The target was a putative polyhydroxyalkanoic acid system protein from Nannocystis.

Target sequence: MAQIDIRRANPLGKAAARERTEALARRLEAKFDIRWQWRGDDLAFNAPQGPARGTTGTISVDDAHVRVQVTLPLLLRAFRGRVEDRVNDELNKLLA

Starting nanobody binder (both chains numbered sequentially): QVQLQESGGGLVQSGGSLRLSCAASRNILSINFIGWYRQAPGNQRELVASITSLGGTEYVDSVKGRFTISRDIAENTVYLQMNSLNPEDTAVYYCKGLVLDRRNWDVYWGKGTQVTVSS

All structures and effects reported here came from computational prediction rather than measurement, and real binding may differ.

## Design 1

The starting nanobody, the first template, received L100Y, R103N and W105F in CDR3. Leu100 had contacted the target's Phe79 and Arg82, Arg103 had paired with its Asp85, and Trp105 had met its Lys31, Phe32 and Val83. The combination was computed to be strongly unfavorable. No reliable pose emerged, so the loss could not be assigned to one mutation.

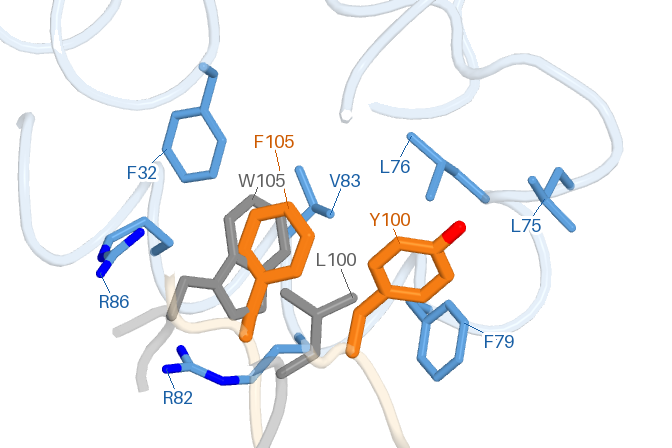
W105F and L100Y near target Phe32, Phe79, Arg82 and Val83, with old side chains gray, new ones orange and target residues blue. In every panel, a dashed line is a polar contact in that particular model; some don't hold up in repeat predictions, and the text doesn't count them.

## Design 2

This design combined F33V (CDR1), E58K (CDR2) and L100F. Phe33 had rested against target Gly50 and Pro51, Glu58 had hydrogen-bonded to Gly50 beside Arg53, and Leu100 had touched Phe79. The computed effect was highly unfavorable, and the binder's placement became uncertain. Lysine may have repelled target Arg53, although the other mutations could also have been responsible.

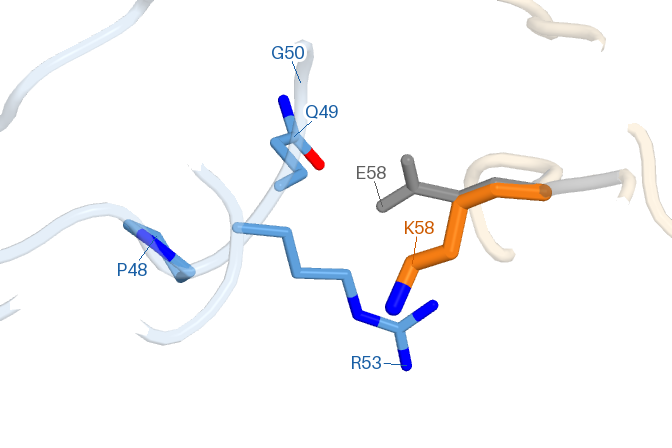
E58K, overlaid on the template's pose, near target Gln49, Gly50 and Arg53.

## Design 3

F33Y, K96R and L98I were introduced together. Lys96 in CDR3 had bonded to the target's Lys31 backbone and Asp33 side chain, while Phe33 and Leu98 shared target Pro51, with Leu98 also reaching Phe32. The set was computed to be very unfavorable and gave no dependable complex. Each mutation was chemically conservative, suggesting that exact shape mattered somewhere among them.

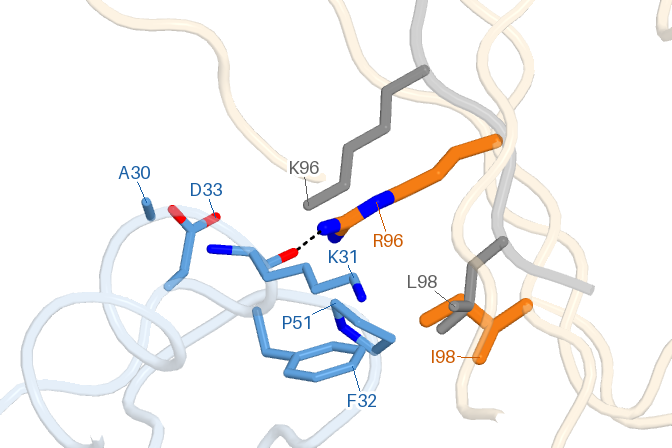
K96R and L98I near target Lys31, Phe32, Asp33 and Pro51.

## Design 4

F33I was accompanied by L54F (CDR2) and V99I (CDR3). Of the old residues, only Phe33 had steady target contacts, at Gly50 and Pro51. This design was computed to be unfavorable, and its pose was unresolved. Losing a flat ring against the target loop was a plausible but unisolated cause.

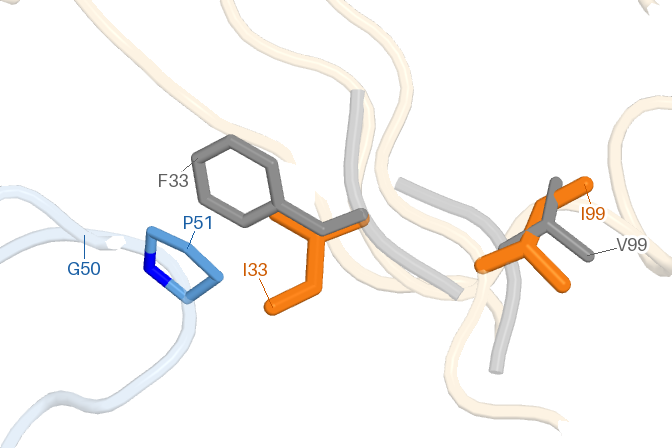
F33I and V99I, overlaid on the template's pose, with target Gly50 and Pro51.

## Design 5

The mutations were F33W, L100I and W105F. Phe33 had covered target Gly50 and Pro51, Leu100 had met Phe79 and Arg82, and Trp105 had lain against Phe32 and Val83 while bonding to Lys31 through the backbone. Together they were computed to be strongly favorable, and all three were carried into the new template.

Trp33 kept the loop contacts and added a hydrogen bond to the target's Gly50 backbone, which a phenylalanine ring cannot donate. Ile100 lay against target Phe79 and Arg82. Phe105 fitted among Phe32, Arg82, Val83 and Arg86, with a backbone hydrogen bond to Arg86. Elsewhere, binder Thr52 and Leu54 reached target Leu75 and Asp101 bonded to Arg82, while Leu98 lost Phe32. The smaller ring at 105 may have let CDR3 settle against the Arg82 helix, but credit belonged to the set, particularly as W105F had also appeared in design 1.

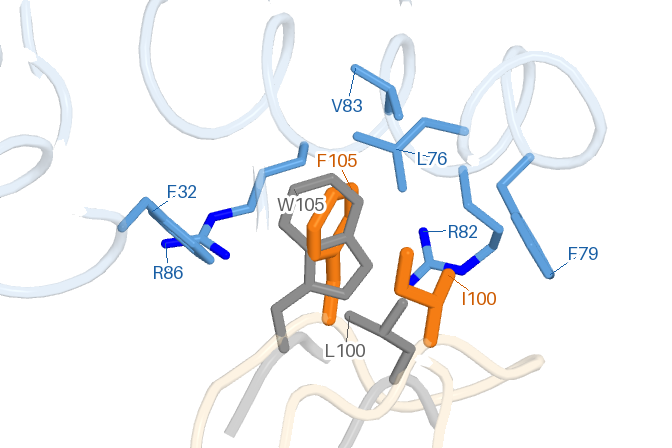
W105F and L100I near target Phe32, Phe79, Arg82, Val83 and Arg86.

## Design 6

The new template received E58Y, L98I and V107I. Glu58 had formed a salt bridge with target Arg53, Leu98 had touched Pro51, and Val107 in CDR3 had contacted Lys31 and Phe32. The result was computed to be highly unfavorable. Tyr58 lay against target Gln49 and Arg53 without the charge pairing, Ile98 added Phe32, and Ile107 kept only Lys31. The binder also lost Leu75 and the contact between its Phe105 and Arg82. The missing salt bridge may have contributed.

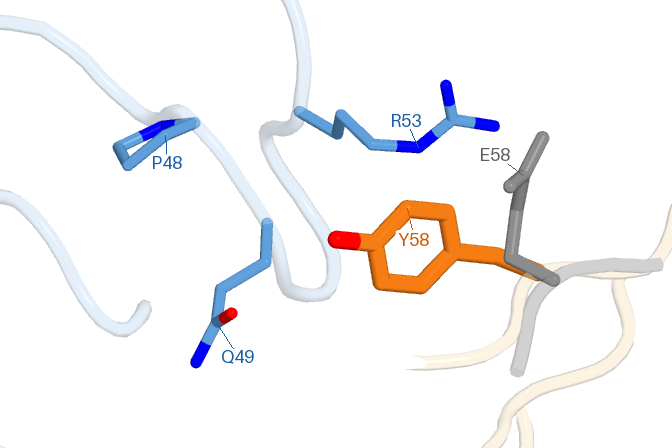
E58Y near target Pro48, Gln49 and Arg53.

## Design 7

L98P alone replaced the CDR3 leucine that had rested against target Pro51. It was computed to be strongly unfavorable, leaving no credible pose. Proline shortens the side chain, removes the backbone NH and restricts the chain, any of which could have disturbed the base of CDR3.

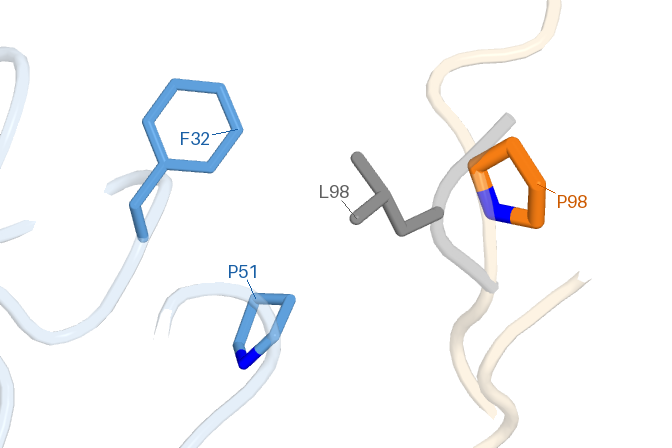
L98P, overlaid on the template's pose, near target Phe32 and Pro51.

## Design 8

R102Q altered a CDR3 residue that had made a backbone hydrogen bond with target Arg82. The mutation was computed to be essentially neutral and was not retained. Gln102 only grazed Arg82, suggesting that neither the bond nor the positive charge at 102 contributed much.

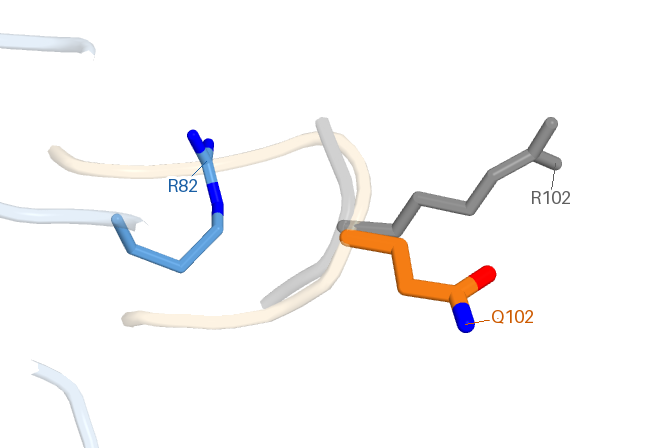
R102Q beside target Arg82.

## Design 9

In CDR2, T52L replaced a threonine that had contacted target Leu75. Its computed effect was very unfavorable. Despite its larger hydrophobic surface, Leu52 scarcely reached Leu75, and binder Leu54 lost that contact. Phe105 switched its backbone bond from target Arg86 to Lys31, and Asp106 lost its salt bridge to Lys31, although Leu98 regained Phe32. These distant changes suggested that leucine had shifted the binder's seating.

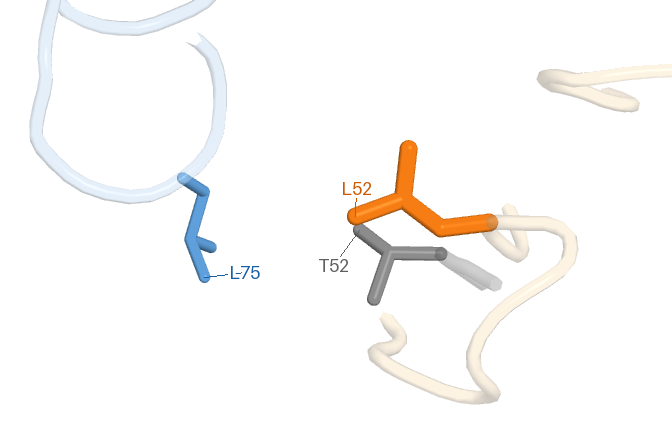
T52L beside target Leu75.

## Design 10

L98I was tested alone, at the position that had touched target Pro51. It was computed to be strongly unfavorable. Ile98 contacted both target Phe32 and Pro51, but the binder lost its Leu75 contacts and the salt bridge from Asp106 to Lys31. Branching next to the backbone may have suited this site poorly, and this mutation could have accounted for much of the loss in designs 3 and 6.

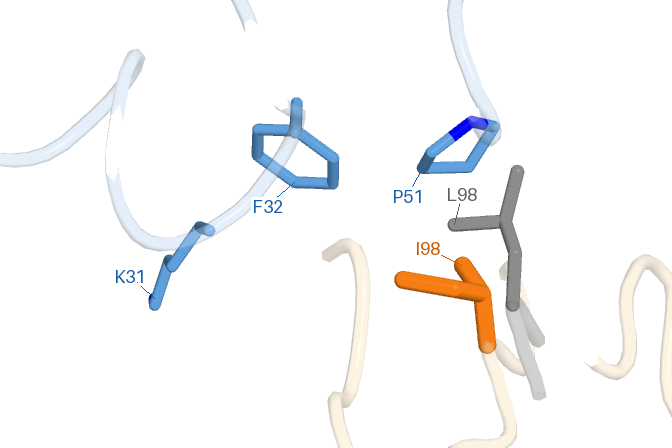
L98I near target Lys31, Phe32 and Pro51.

## Design 11

This design combined W33T, I100F and R102W. Trp33 had covered and bonded to the target's Gly50–Pro51 loop, Ile100 had met Phe79 and Arg82, and Arg102 had bonded to Arg82. The combination was computed to be highly unfavorable, with no trustworthy placement. Removing the ring at 33 or crowding CDR3 with aromatics could each have been the cause.

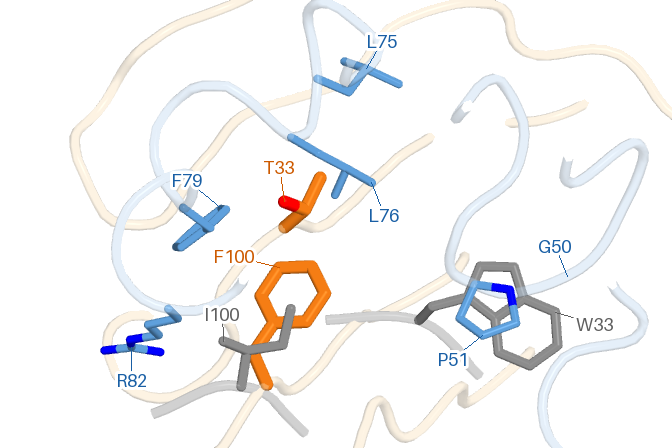
I100F and W33T near target Gly50, Pro51, Phe79 and Arg82.

## Design 12

V107T exchanged a methyl group for a hydroxyl in a residue that had touched target Lys31 and Phe32. The mutation was computed to be favorable and joined the template. Thr107 kept both contacts, reached Pro51 and hydrogen-bonded to the Lys31 backbone. Binder Lys96 gained a bond to the target's Ala30 backbone and Leu98 regained Phe32, while Thr52 and Leu54 drew away from Leu75. Threonine probably suited this site because it preserved valine's shape while offering a partner to the target's backbone.

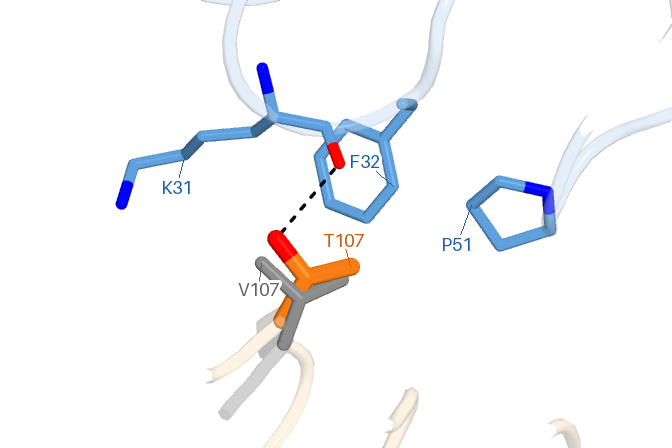
V107T near target Lys31, Phe32 and Pro51.

## Design 13

T52A shortened a residue that by then only brushed target Leu75. The computed outcome was strongly unfavorable. Ala52 made no steady contact, binder Lys96 lost its bond to target Ala30, and Thr107 lost Pro51. The faint Leu75 contact did not explain so large an effect. Since leucine had also fared poorly, threonine may have supported the shape of CDR2.

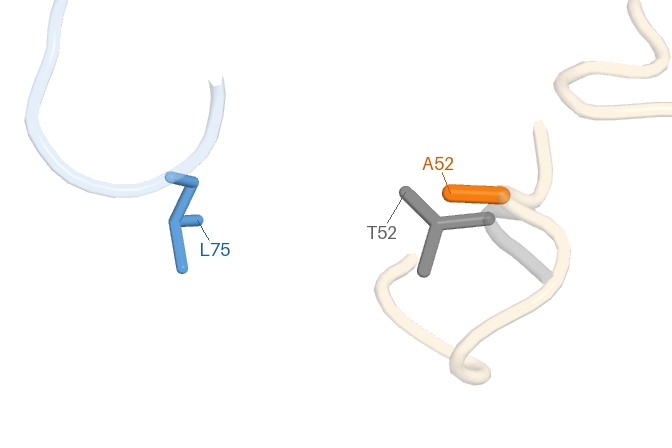
T52A beside target Leu75.

## Design 14

F105Y added a hydroxyl to the ring that had sat among target Phe32, Arg82 and Val83, with a backbone bond to Arg86. This was computed to be very unfavorable. Tyr105 instead contacted Lys31, Phe32 and Arg86, and its backbone bond moved to Lys31. Binder Ile100 and Asn104 both lost Arg82. The hydroxyl was probably hard to accommodate in the largely nonpolar site, pulling CDR3 off the Arg82 helix.

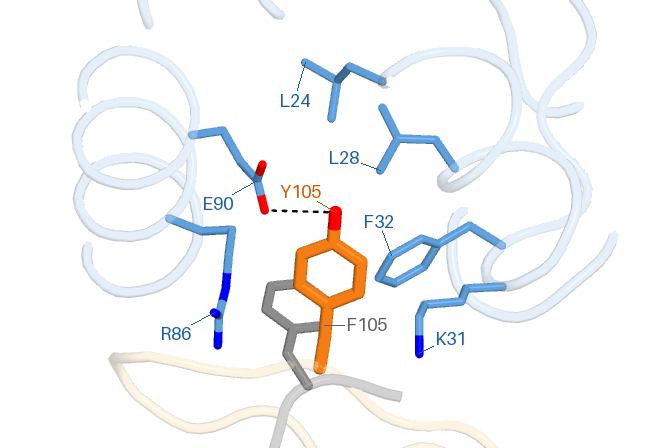
F105Y, with the template overlaid on the new pose, near target Leu28, Lys31, Phe32 and Arg86.

## Design 15

N32D and W33Q in CDR1 were combined with R102P. Binder Asn32 and Arg102 had only skimmed target Phe79 and Arg82, respectively, whereas Trp33 had lain against Gly50 and Pro51. The design was computed to be highly unfavorable and lacked a reliable pose. Loss of the tryptophan was a likely contributor, though the new charge and proline could not be excluded.

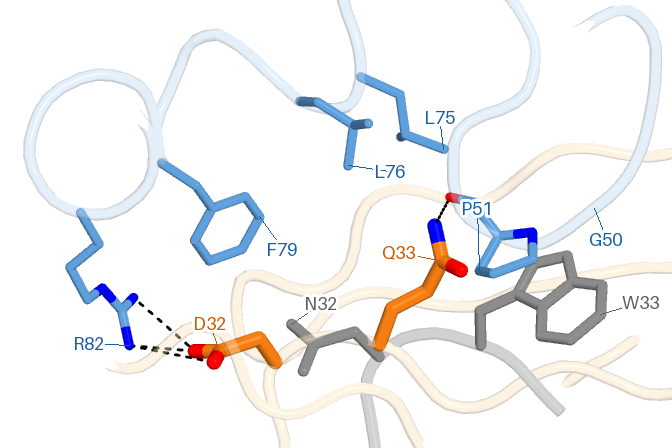
W33Q and N32D near target Gly50, Pro51, Leu75 and Phe79.

## Design 16

The mutations were W33V, I100L and N104P. Trp33 had contacted target Gly50 and Pro51, Ile100 had met Phe79 and Arg82, and Asn104 had made a backbone bond with Arg82. Their joint effect was computed to be strongly unfavorable, and the complex was poorly defined. The starting binder had accommodated Leu100, so suspicion fell more on the small valine and the rigid proline.

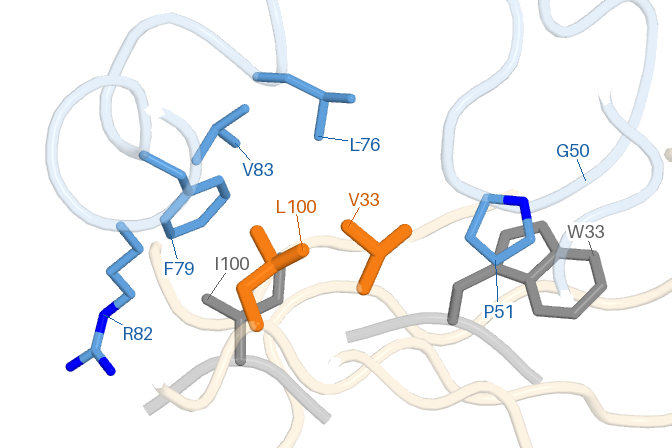
I100L and W33V near target Gly50, Pro51, Phe79 and Arg82.

## Design 17

E58W, D101W and N104D were applied together. Glu58 had paired with target Arg53, and both Asp101 and Asn104 had made backbone bonds with Arg82. The set was computed to be very unfavorable. Trp58 touched Arg53 without a salt bridge, Trp101 hardly reached Arg82, and Asp104 paired with Arg86 instead. Binder Lys96 lost target Ala30 and Asp33, and Leu98 lost Phe32. The new salt bridge and regained contacts with target Leu75 and Lys31 apparently did not offset these losses.

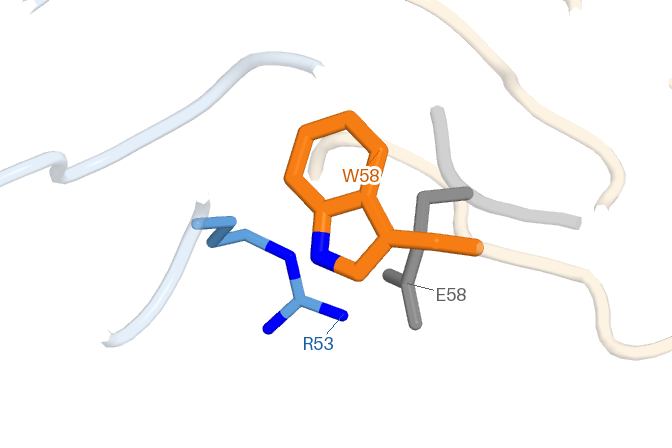
E58W beside target Arg53.

## Design 18

This design carried W33I, I100V and F105R. The old residues had covered the target's Gly50–Pro51 loop, Phe79 and Arg82, and the site around Phe32 and Val83, respectively. The computed result was highly unfavorable, with no convincing pose. All three mutations reduced hydrophobic surface, and Arg105 would have brought positive charge near target Arg82 and Arg86, but their effects were not separable.

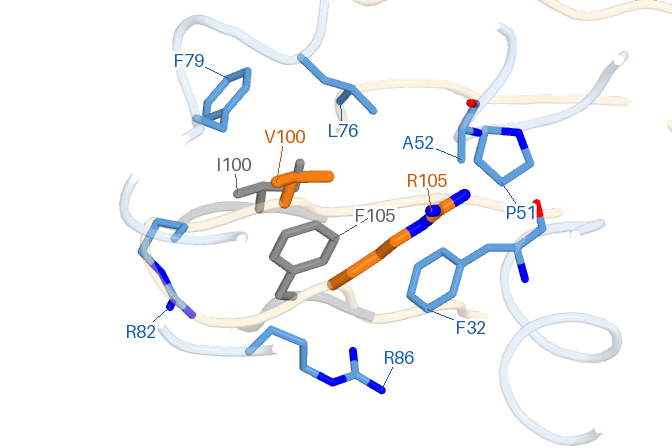
F105R and I100V, overlaid on the template's pose, near target Phe32, Phe79, Arg82 and Arg86.

## Design 19

W33K alone replaced the ring lying against target Gly50 and Pro51. It was computed to be strongly unfavorable, and the binder could not be placed reliably. A flexible, charged chain probably could not reproduce the broad, flat contact that tryptophan made with the glycine backbone and proline ring.

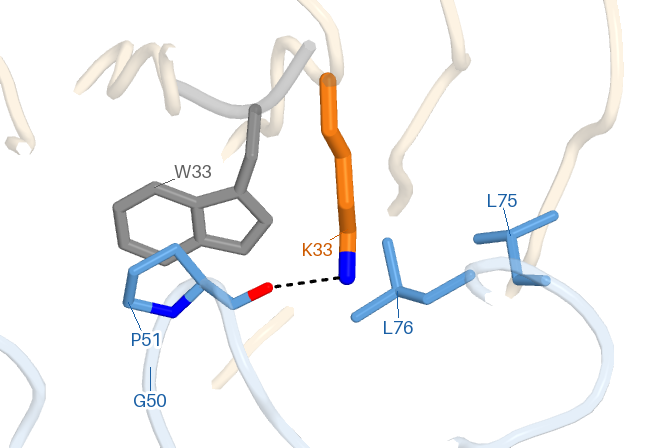
W33K near target Gly50, Pro51, Leu75 and Leu76.

## Final design and target preferences

The best binder was design 12, which carried F33W, L100I, W105F and V107T. It had a confidently predicted interface and was computed to be far more favorable than the start.

Final sequence: QVQLQESGGGLVQSGGSLRLSCAASRNILSINWIGWYRQAPGNQRELVASITSLGGTEYVDSVKGRFTISRDIAENTVYLQMNSLNPEDTAVYYCKGLVIDRRNFDTYWGKGTQVTVSS

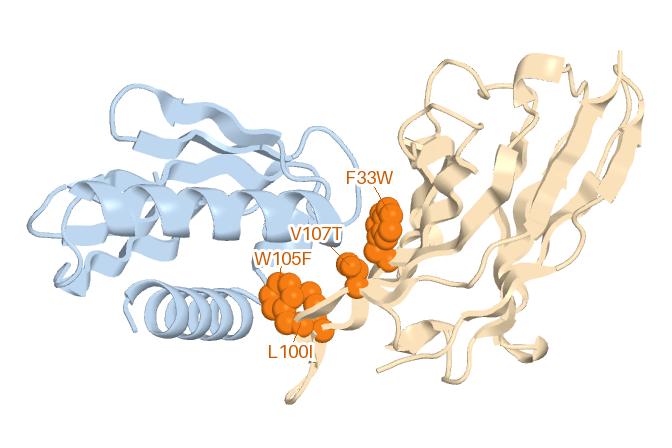
The final complex, with the target pale blue, the binder pale orange and side chains that differ from the start as orange spheres.

The predictions favored a hydrophobic core of binder Trp33 against target Gly50 and Pro51, Leu98 against Phe32 and Pro51, Ile100 against Phe79 and Arg82, and Phe105 among Phe32, Arg82 and Val83. The preferences at 33, 100 and 105 were established as a set.

Around this core, they favored complementary polar groups. Thr107 offered a small hydroxyl side chain to the target's Lys31 backbone, while Lys96 and framework Tyr37 engaged target Asp33. Acidic Glu58 and Asp106 paired with target Arg53 and Lys31, and backbone bonds at binder positions 101, 104 and 105 held Arg82 and Arg86. Position 102 tolerated glutamine, whereas 52 was best left as threonine.

Single mutations argued against lysine at 33, proline or isoleucine at 98, tyrosine at 105, and leucine or alanine at 52. Other non-aromatic residues at 33, aromatics at 100 and loss of the acid at 58 fared poorly too, but were tested only in combinations. Overall, the predictions favored closely fitted nonpolar side chains bordered by well-placed polar partners over added bulk.